Designing a minibinder against a DUF3592 domain-containing protein from Acidobacteriota

Target sequence: MNILNYFRRKKVDDQATQRARLLAGGRITEGRIIDITTDANGALTNIFYTYQAGGVDYESSQMLDTEQQQRLTNFVLGTTVTVRFDPRQPGNSIVV

Starting binder: NLNNQNQRLYVGALRVRFWEDRDGSVVYRFYPRPTPAEEAEIGKRRLKPLAEVRAPAGLSRAEILRIARERAPEVARALQ

Modelled complex:
């Protein structure tokens, strides 16, 4: 395994671990898609979202996983989404 | 990991959006800081960035934020 593949695999594993943690124990709020990016072929690469927790506004981004890519119309600009966040660190969140 | 963590960042008169690209490099887009009326419209229309900057992969979050704070004044001055 070369160094680039090692870091790519570790990053994927860390993201999956965070997602699983928030799906199991995160609190739920409503968020909104405020921007997206696409690659040169027009395929969606990142979503940008905002949400409120404890009266505070948060903004973040993520790439879409394989399951989310099967429902891309859920992630277009302006769409309401479900966000799960860590109540102890509400800036840590995922889009469901 | 930069994604899925709070990225809400204002530096002076600018709103800074940053994220990790597929190759691990960091992309920054600089926008005018929205007025309250413009903030209500975020998500309804795509905003045009004033500038885009890239940083190499492998930087810590603290380094990523430091670059944003250092580069934002440069972008702001170029607009005047």
């Amino acid at each position: 395994m070369n160094i680039l593949n090692y870091f790519r695999r570790k990053k994927v594993d860390d993201q999956a671990t965070q997602r699983a943690r928030l799906l199991a124990g995160g609190r739920i709020t409503e968020g909104r898609i405020i921007d997206i990016t696409t690659d040169a072929n027009g395929a969606l690469t990142n979503i940008f979202y905002t949400y409120q927790a404890g009266g505070v506004d948060y903004e973040s981004s993520q790439m879409l996983d394989t399951e989310q890519q099967q429902r891309l119309t859920n992630f277009v600009l302006g769409t309401t989404v479900t966000v799960r966040f860590d109540p102890r660190q509400p800036g840590n969140s995922i889009v469901v | 990991n930069l994604n899925n963590q709070n990225q809400r960042l204002y530096v002076g008169a600018l709103r800074v959006r940053f994220w990790e690209d597929r190759d691990g490099s960091v992309v920054y887009r600089f926008y005018p800081r929205p007025t309250p009326a413009e903030e209500a419209e975020i998500g309804k229309r795509r905003l045009k960035p004033l500038a885009e900057v890239r940083a190499p992969a492998g930087l810590s979050r603290a380094e990523i934020l430091r670059i944003a704070r250092e580069r934002a004044p440069e972008v702001a001055r170029a607009l005047q």

All structures and binding outcomes here are computed, not measured.

1. Q: Is N6→F, in the binder's N-terminal loop, predicted to be favourable or unfavourable for binding? A: Unfavourable, compared with the baseline (the best design so far, here the starting binder). N6 rests against target Y58 and G91 and hydrogen-bonds to the backbones of E59 and G91. The mutant cannot be placed reliably on the target, so any explanation is tentative, but a phenyl ring has no polar group to replace the amide.

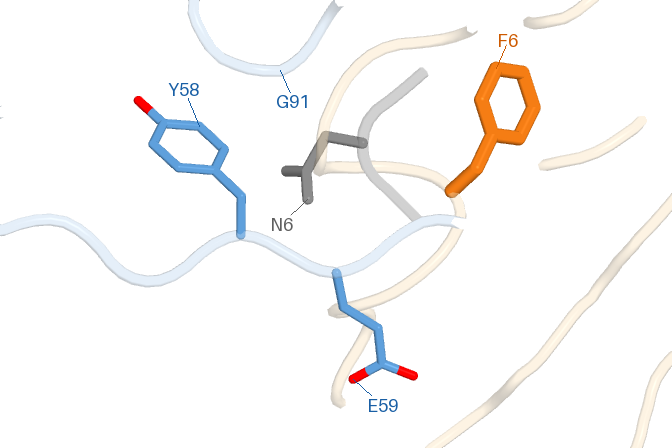
N6→F laid onto the earlier design's pose near target Y58, E59 and G91, with the old side chain gray, the new one orange and target residues blue. Only one of the repeated predictions is pictured each time, with dashes for its possible hydrogen bonds; the description keeps to bonds found in a majority of the models.

2. Q: Would you expect Q7→F, in the same loop, to loosen the binder's hold? A: Yes, the predicted hold loosens. Q7 pairs its backbone with target E59, lies against S60 and hydrogen-bonds to S61, whereas F7 only grazes E59. Binder N4 also loses bonds to target Y49, S60 and S61. A bulky, nonpolar ring probably unseats the loop from this polar strand.

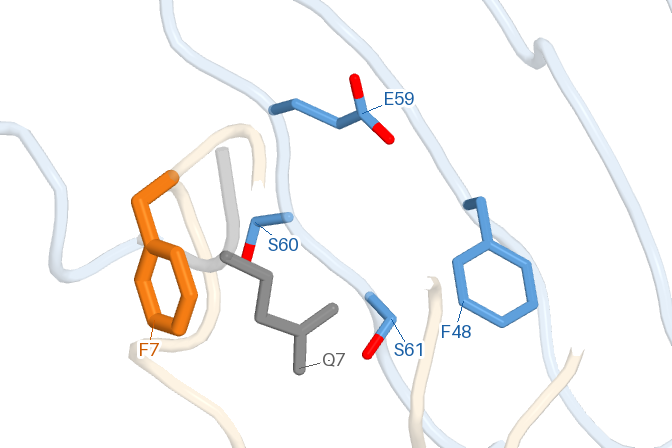
Q7→F beside target F48, E59, S60 and S61.

3. Q: What is the modelled outcome of R29→H, in the binder's third strand? A: Greatly impaired binding. R29 only brushes target T37, yet the mutant has no dependable bound position. So faint a contact does not explain so large a drop.

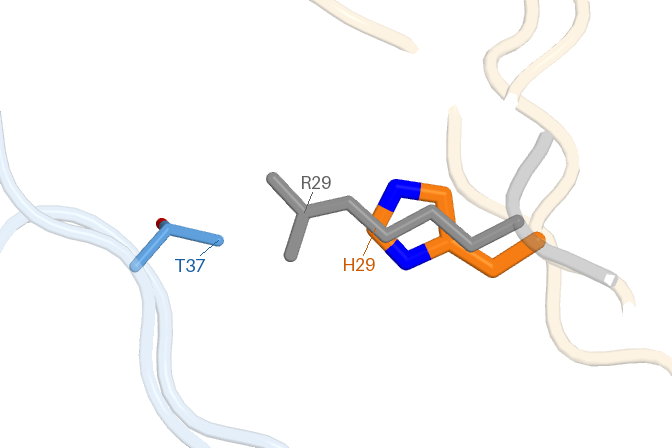
R29→H near target T37.

4. Q: Does N6→R improve the fit to the target? A: No, predicted binding worsens. R6 gives up asparagine's bonds to target E59 and G91 and just skims D57 and Y58. The binder's N-terminus finds new contacts, but its N4 loses bonds to target Y49, S61 and Q62. Arginine seems too long here, despite the acidic residues nearby.

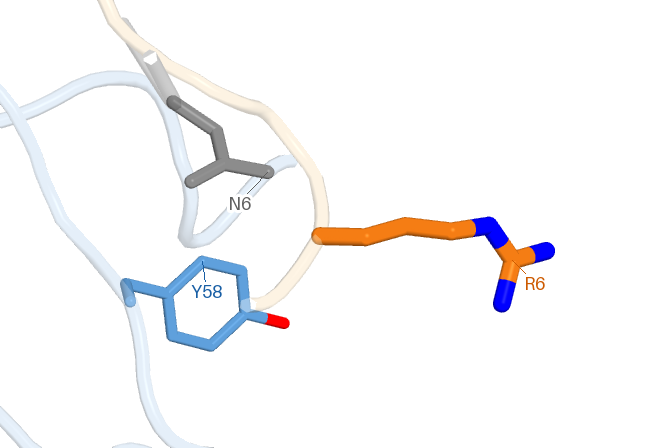
N6→R near target Y58, with the old binder laid onto the new pose.

5. Q: Is N6→K favourable or unfavourable for computed binding? A: Unfavourable. K6 makes only glancing contact with target D57, Y58, E59 and G91, and binder N4 sheds the same bonds as with arginine. Again, a long, positive side chain appears to disturb the loop's seating.

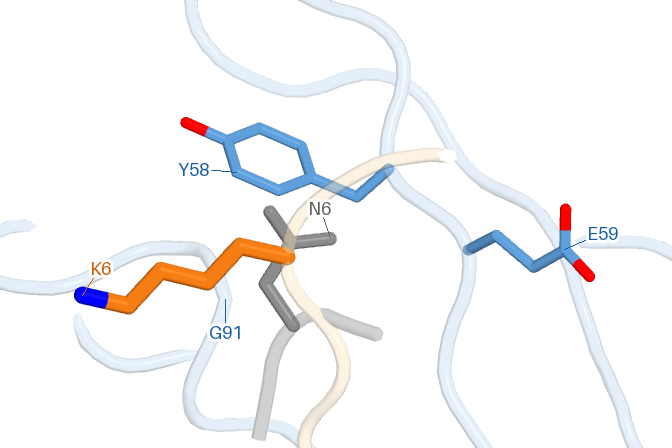
N6→K beside target Y58, E59 and G91.

6. Q: Would you expect R22→V, in the loop after the binder's second strand, to weaken its grip? A: No, the predicted grip is about the same. R22 leans on target M63, and V22 touches both M63 and T45. Arginine forms no salt bridge with the target here, so its charge seems dispensable. The baseline keeps R22.

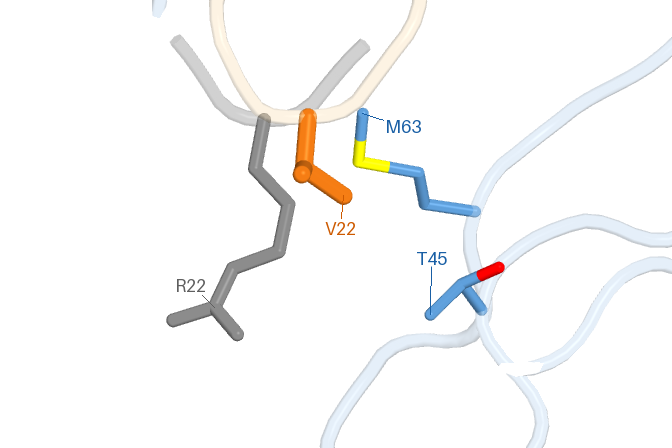
R22→V beside target T45 and M63.

7. Q: Characterise the predicted outcome of Q5→E, in the binder's N-terminal loop. A: Impaired binding. The backbone of Q5 hydrogen-bonds to target S60, while E5 scarcely reaches E59, S60 and G91. Binder N4 also lets go of target Y49 and Q62. A negative charge close to target E59 may push the loop out of place.

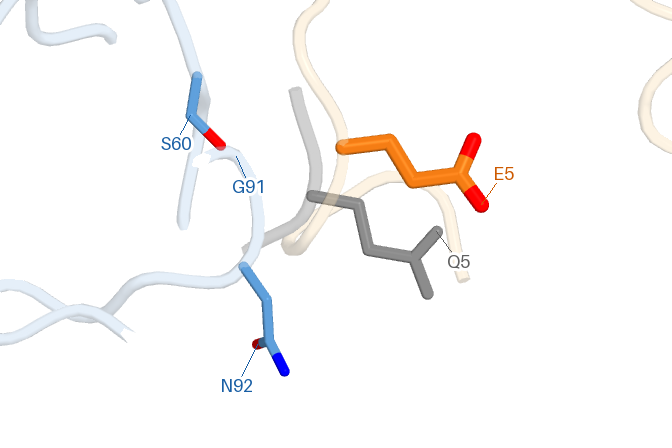
Q5→E near target S60, G91 and N92.

8. Q: Does E20→F, in the binder's second strand, improve complementarity? A: No, modelled binding worsens. E20 forms a salt bridge with K11 on a target helix, which phenylalanine cannot do. Losing that charge pair is a plausible cause, though the mutant's placement is too uncertain to confirm it.

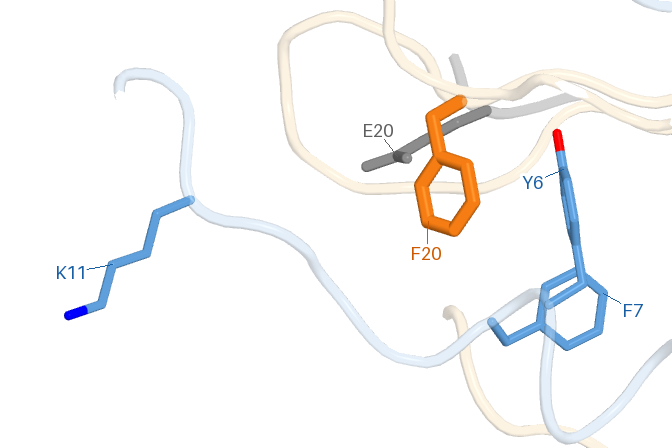
E20→F near target Y6, F7 and K11.

9. Q: Is N6→H predicted to be favourable or unfavourable? A: Favourable. Like asparagine, H6 lies against target Y58 and bonds to the backbones of E59 and G91, and its packing shifts from G91 to E59. Histidine is shorter than arginine or lysine and, unlike phenylalanine, can hydrogen-bond through its side chain. That may let it add a ring's surface without unseating the loop. H6 joins the baseline.

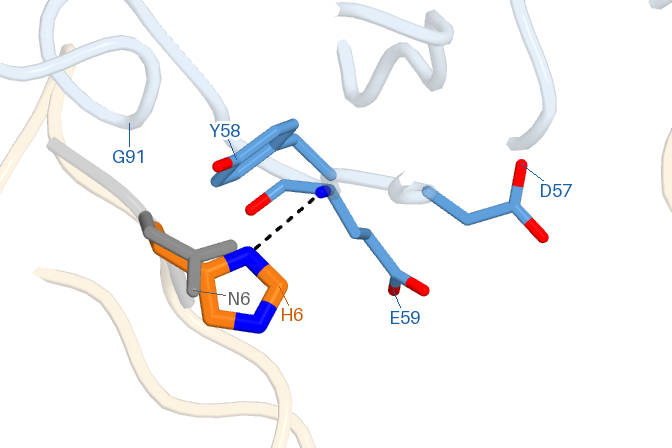
N6→H beside target D57, Y58, E59 and G91.

10. Q: Would you expect Q7→S to loosen the binder's hold? A: Yes, it loosens in the prediction. S7 retains the backbone pairing with target E59 but loses glutamine's contacts with S60 and S61. Binder N4 also loses its bond to target Q62. Serine is polar, but probably too short to span the gap.

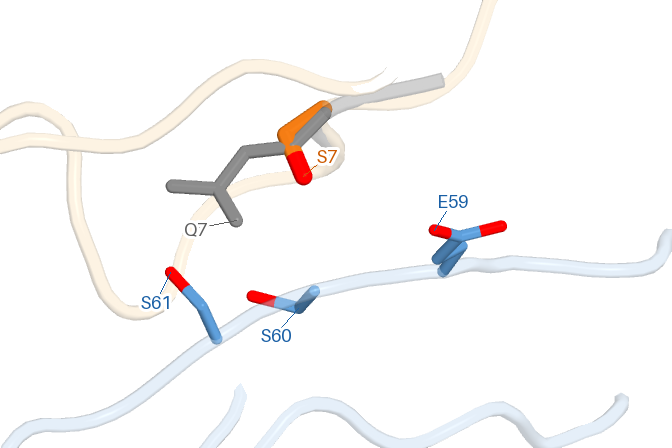
Q7→S beside target E59, S60 and S61.

11. Q: What is the computed outcome of Q7→N? A: Improved binding. N7 keeps the pairing with target E59, the packing on S60 and the bond to the S61 side chain, though not the bond to its backbone. Elsewhere, binder N3 trades a bond to target S61 for contact with Q62, and binder R17 loses its salt bridge to E59. These contacts do not readily explain the gain, but a shorter amide may fit more easily. N7 joins H6 in the baseline.

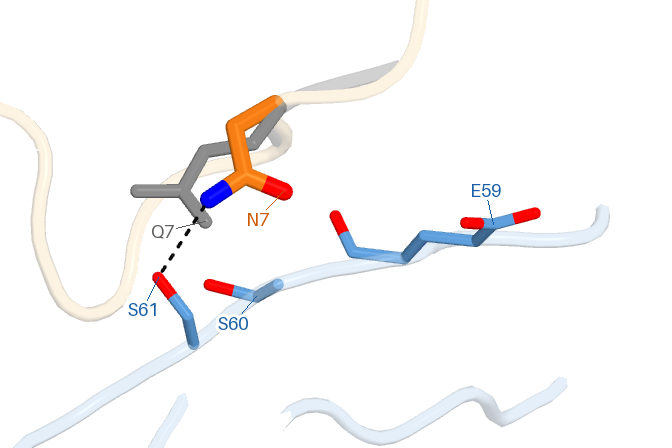
Q7→N beside target E59, S60 and S61.

12. Q: Does E39→Y, in the binder's first helix, improve complementarity? A: Yes, predicted binding improves. E39 holds a negative charge close to target D57. Y39 instead packs against T50, D57 and E59, hydrogen-bonds to T50 and E59, and bonds to R32 through its backbone. Binder N4 regains its bond to target Y49, and binder R29 forms a salt bridge with D35. Relief of repulsion and the new contacts probably both help. Y39 is carried forward with H6 and N7.

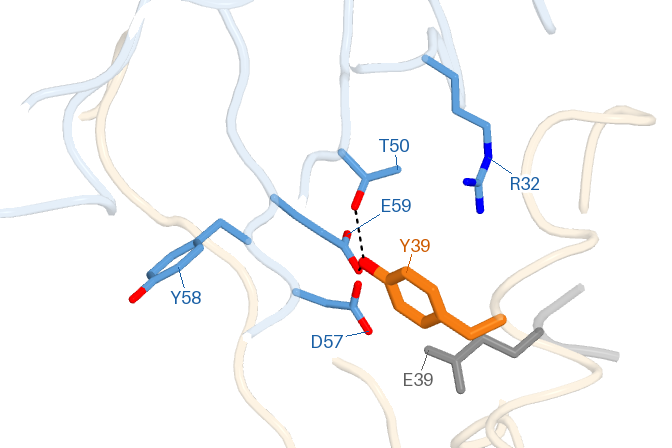
E39→Y among target R32, T50, D57, Y58 and E59.

13. Q: Is N1→E, at the binder's N-terminal tip, favourable or unfavourable? A: Neither; it looks neutral in the prediction. Both residues rest against target K11, and E1 adds a hydrogen bond to Q15. A bond from a chain end, which is often mobile, may be worth little. N1 stays.

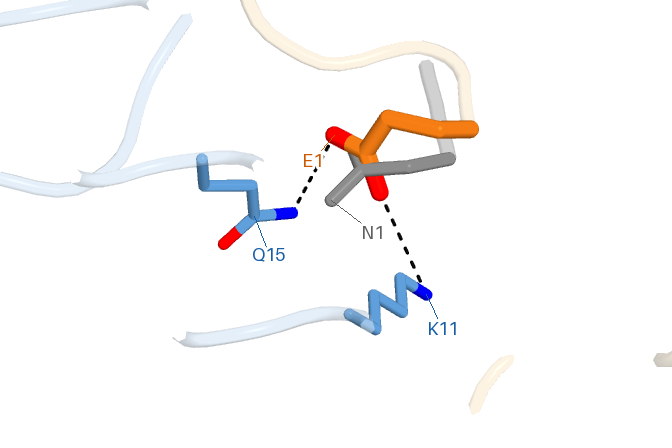
N1→E beside target K11 and Q15.

14. Q: Would you expect R46→E, in the loop after the binder's first helix, to weaken its grip? A: No, the modelled grip is essentially unchanged. The salt bridge from R46 to target D35 disappears, and E46 merely grazes L77. In the baseline, binder R17 and R29 also pair with D35, which may make R46 redundant. The substitution is not kept.

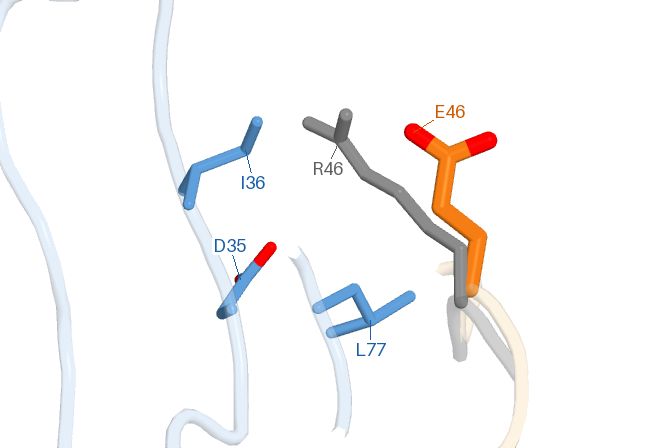
R46→E near target D35, I36 and L77.

15. Q: Characterise the predicted outcome of N4→S, in the binder's N-terminal loop. A: Impaired binding. S4 preserves the bonds to target S60, S61 and S93, but loses asparagine's hydrogen bonds to Y49 and Q62 and its packing on S93. The amide's reach therefore seems to matter beyond what the backbone supplies.

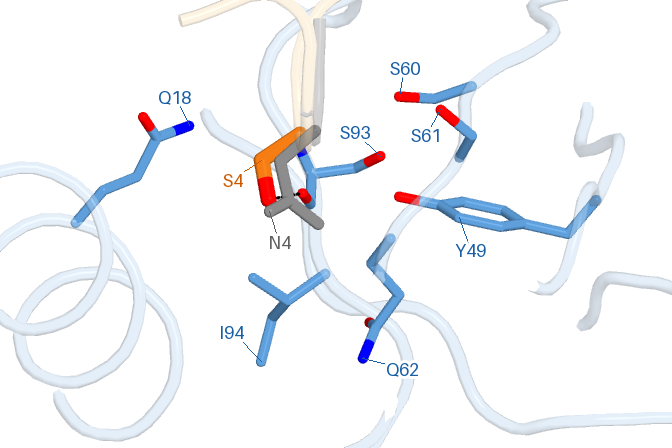
N4→S among target Q18, Y49, S60, S61, Q62, S93 and I94.

16. Q: Does R46→S improve the fit to the target? A: No, computed binding is about the same. S46 cannot form the salt bridge with target D35 and only brushes L77. Since glutamate is tolerated too, this side chain appears to contribute little. R46 stays.

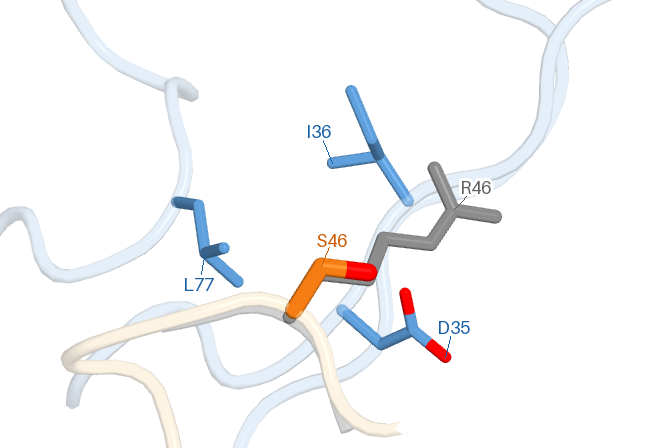
R46→S near target D35, I36 and L77.

The best design overall carries N6→H, Q7→N and E39→Y. It is predicted to bind far better than the starting binder, with a confidently modelled interface.

Final binder: NLNNQHNRLYVGALRVRFWEDRDGSVVYRFYPRPTPAEYAEIGKRRLKPLAEVRAPAGLSRAEILRIARERAPEVARALQ

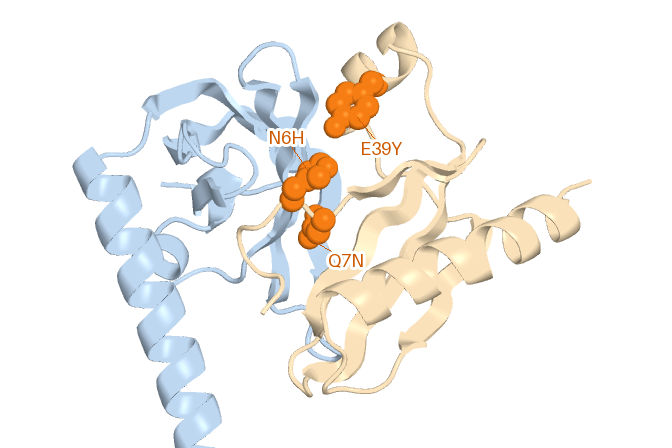
The final complex, with the target pale blue, the binder pale orange and the side chains that differ from the start as orange spheres.

What does this target want from a binder? The predictions favour a polar loop, binder positions 4 to 7, seated along target Y58 to Q62 and against G91 and S93. They favour asparagine over serine at 4, neutral glutamine over glutamate at 5, histidine at 6 and asparagine at 7. They disfavour phenylalanine at 6 or 7, long positive side chains at 6, and a side chain as short as serine at 7.

Beyond that loop, the predictions favour tyrosine over glutamate at binder position 39, facing target T50, D57 and E59. They also favour keeping binder E20 opposite target K11 and R29 near D35, although only one alternative is tested at each. Binder R8 and R15 pair with target E59, R17 pairs with D35, and W19 packs on F48, but their importance is untested. Binder positions 1, 22 and 46 accept the substitutions tried with little predicted effect.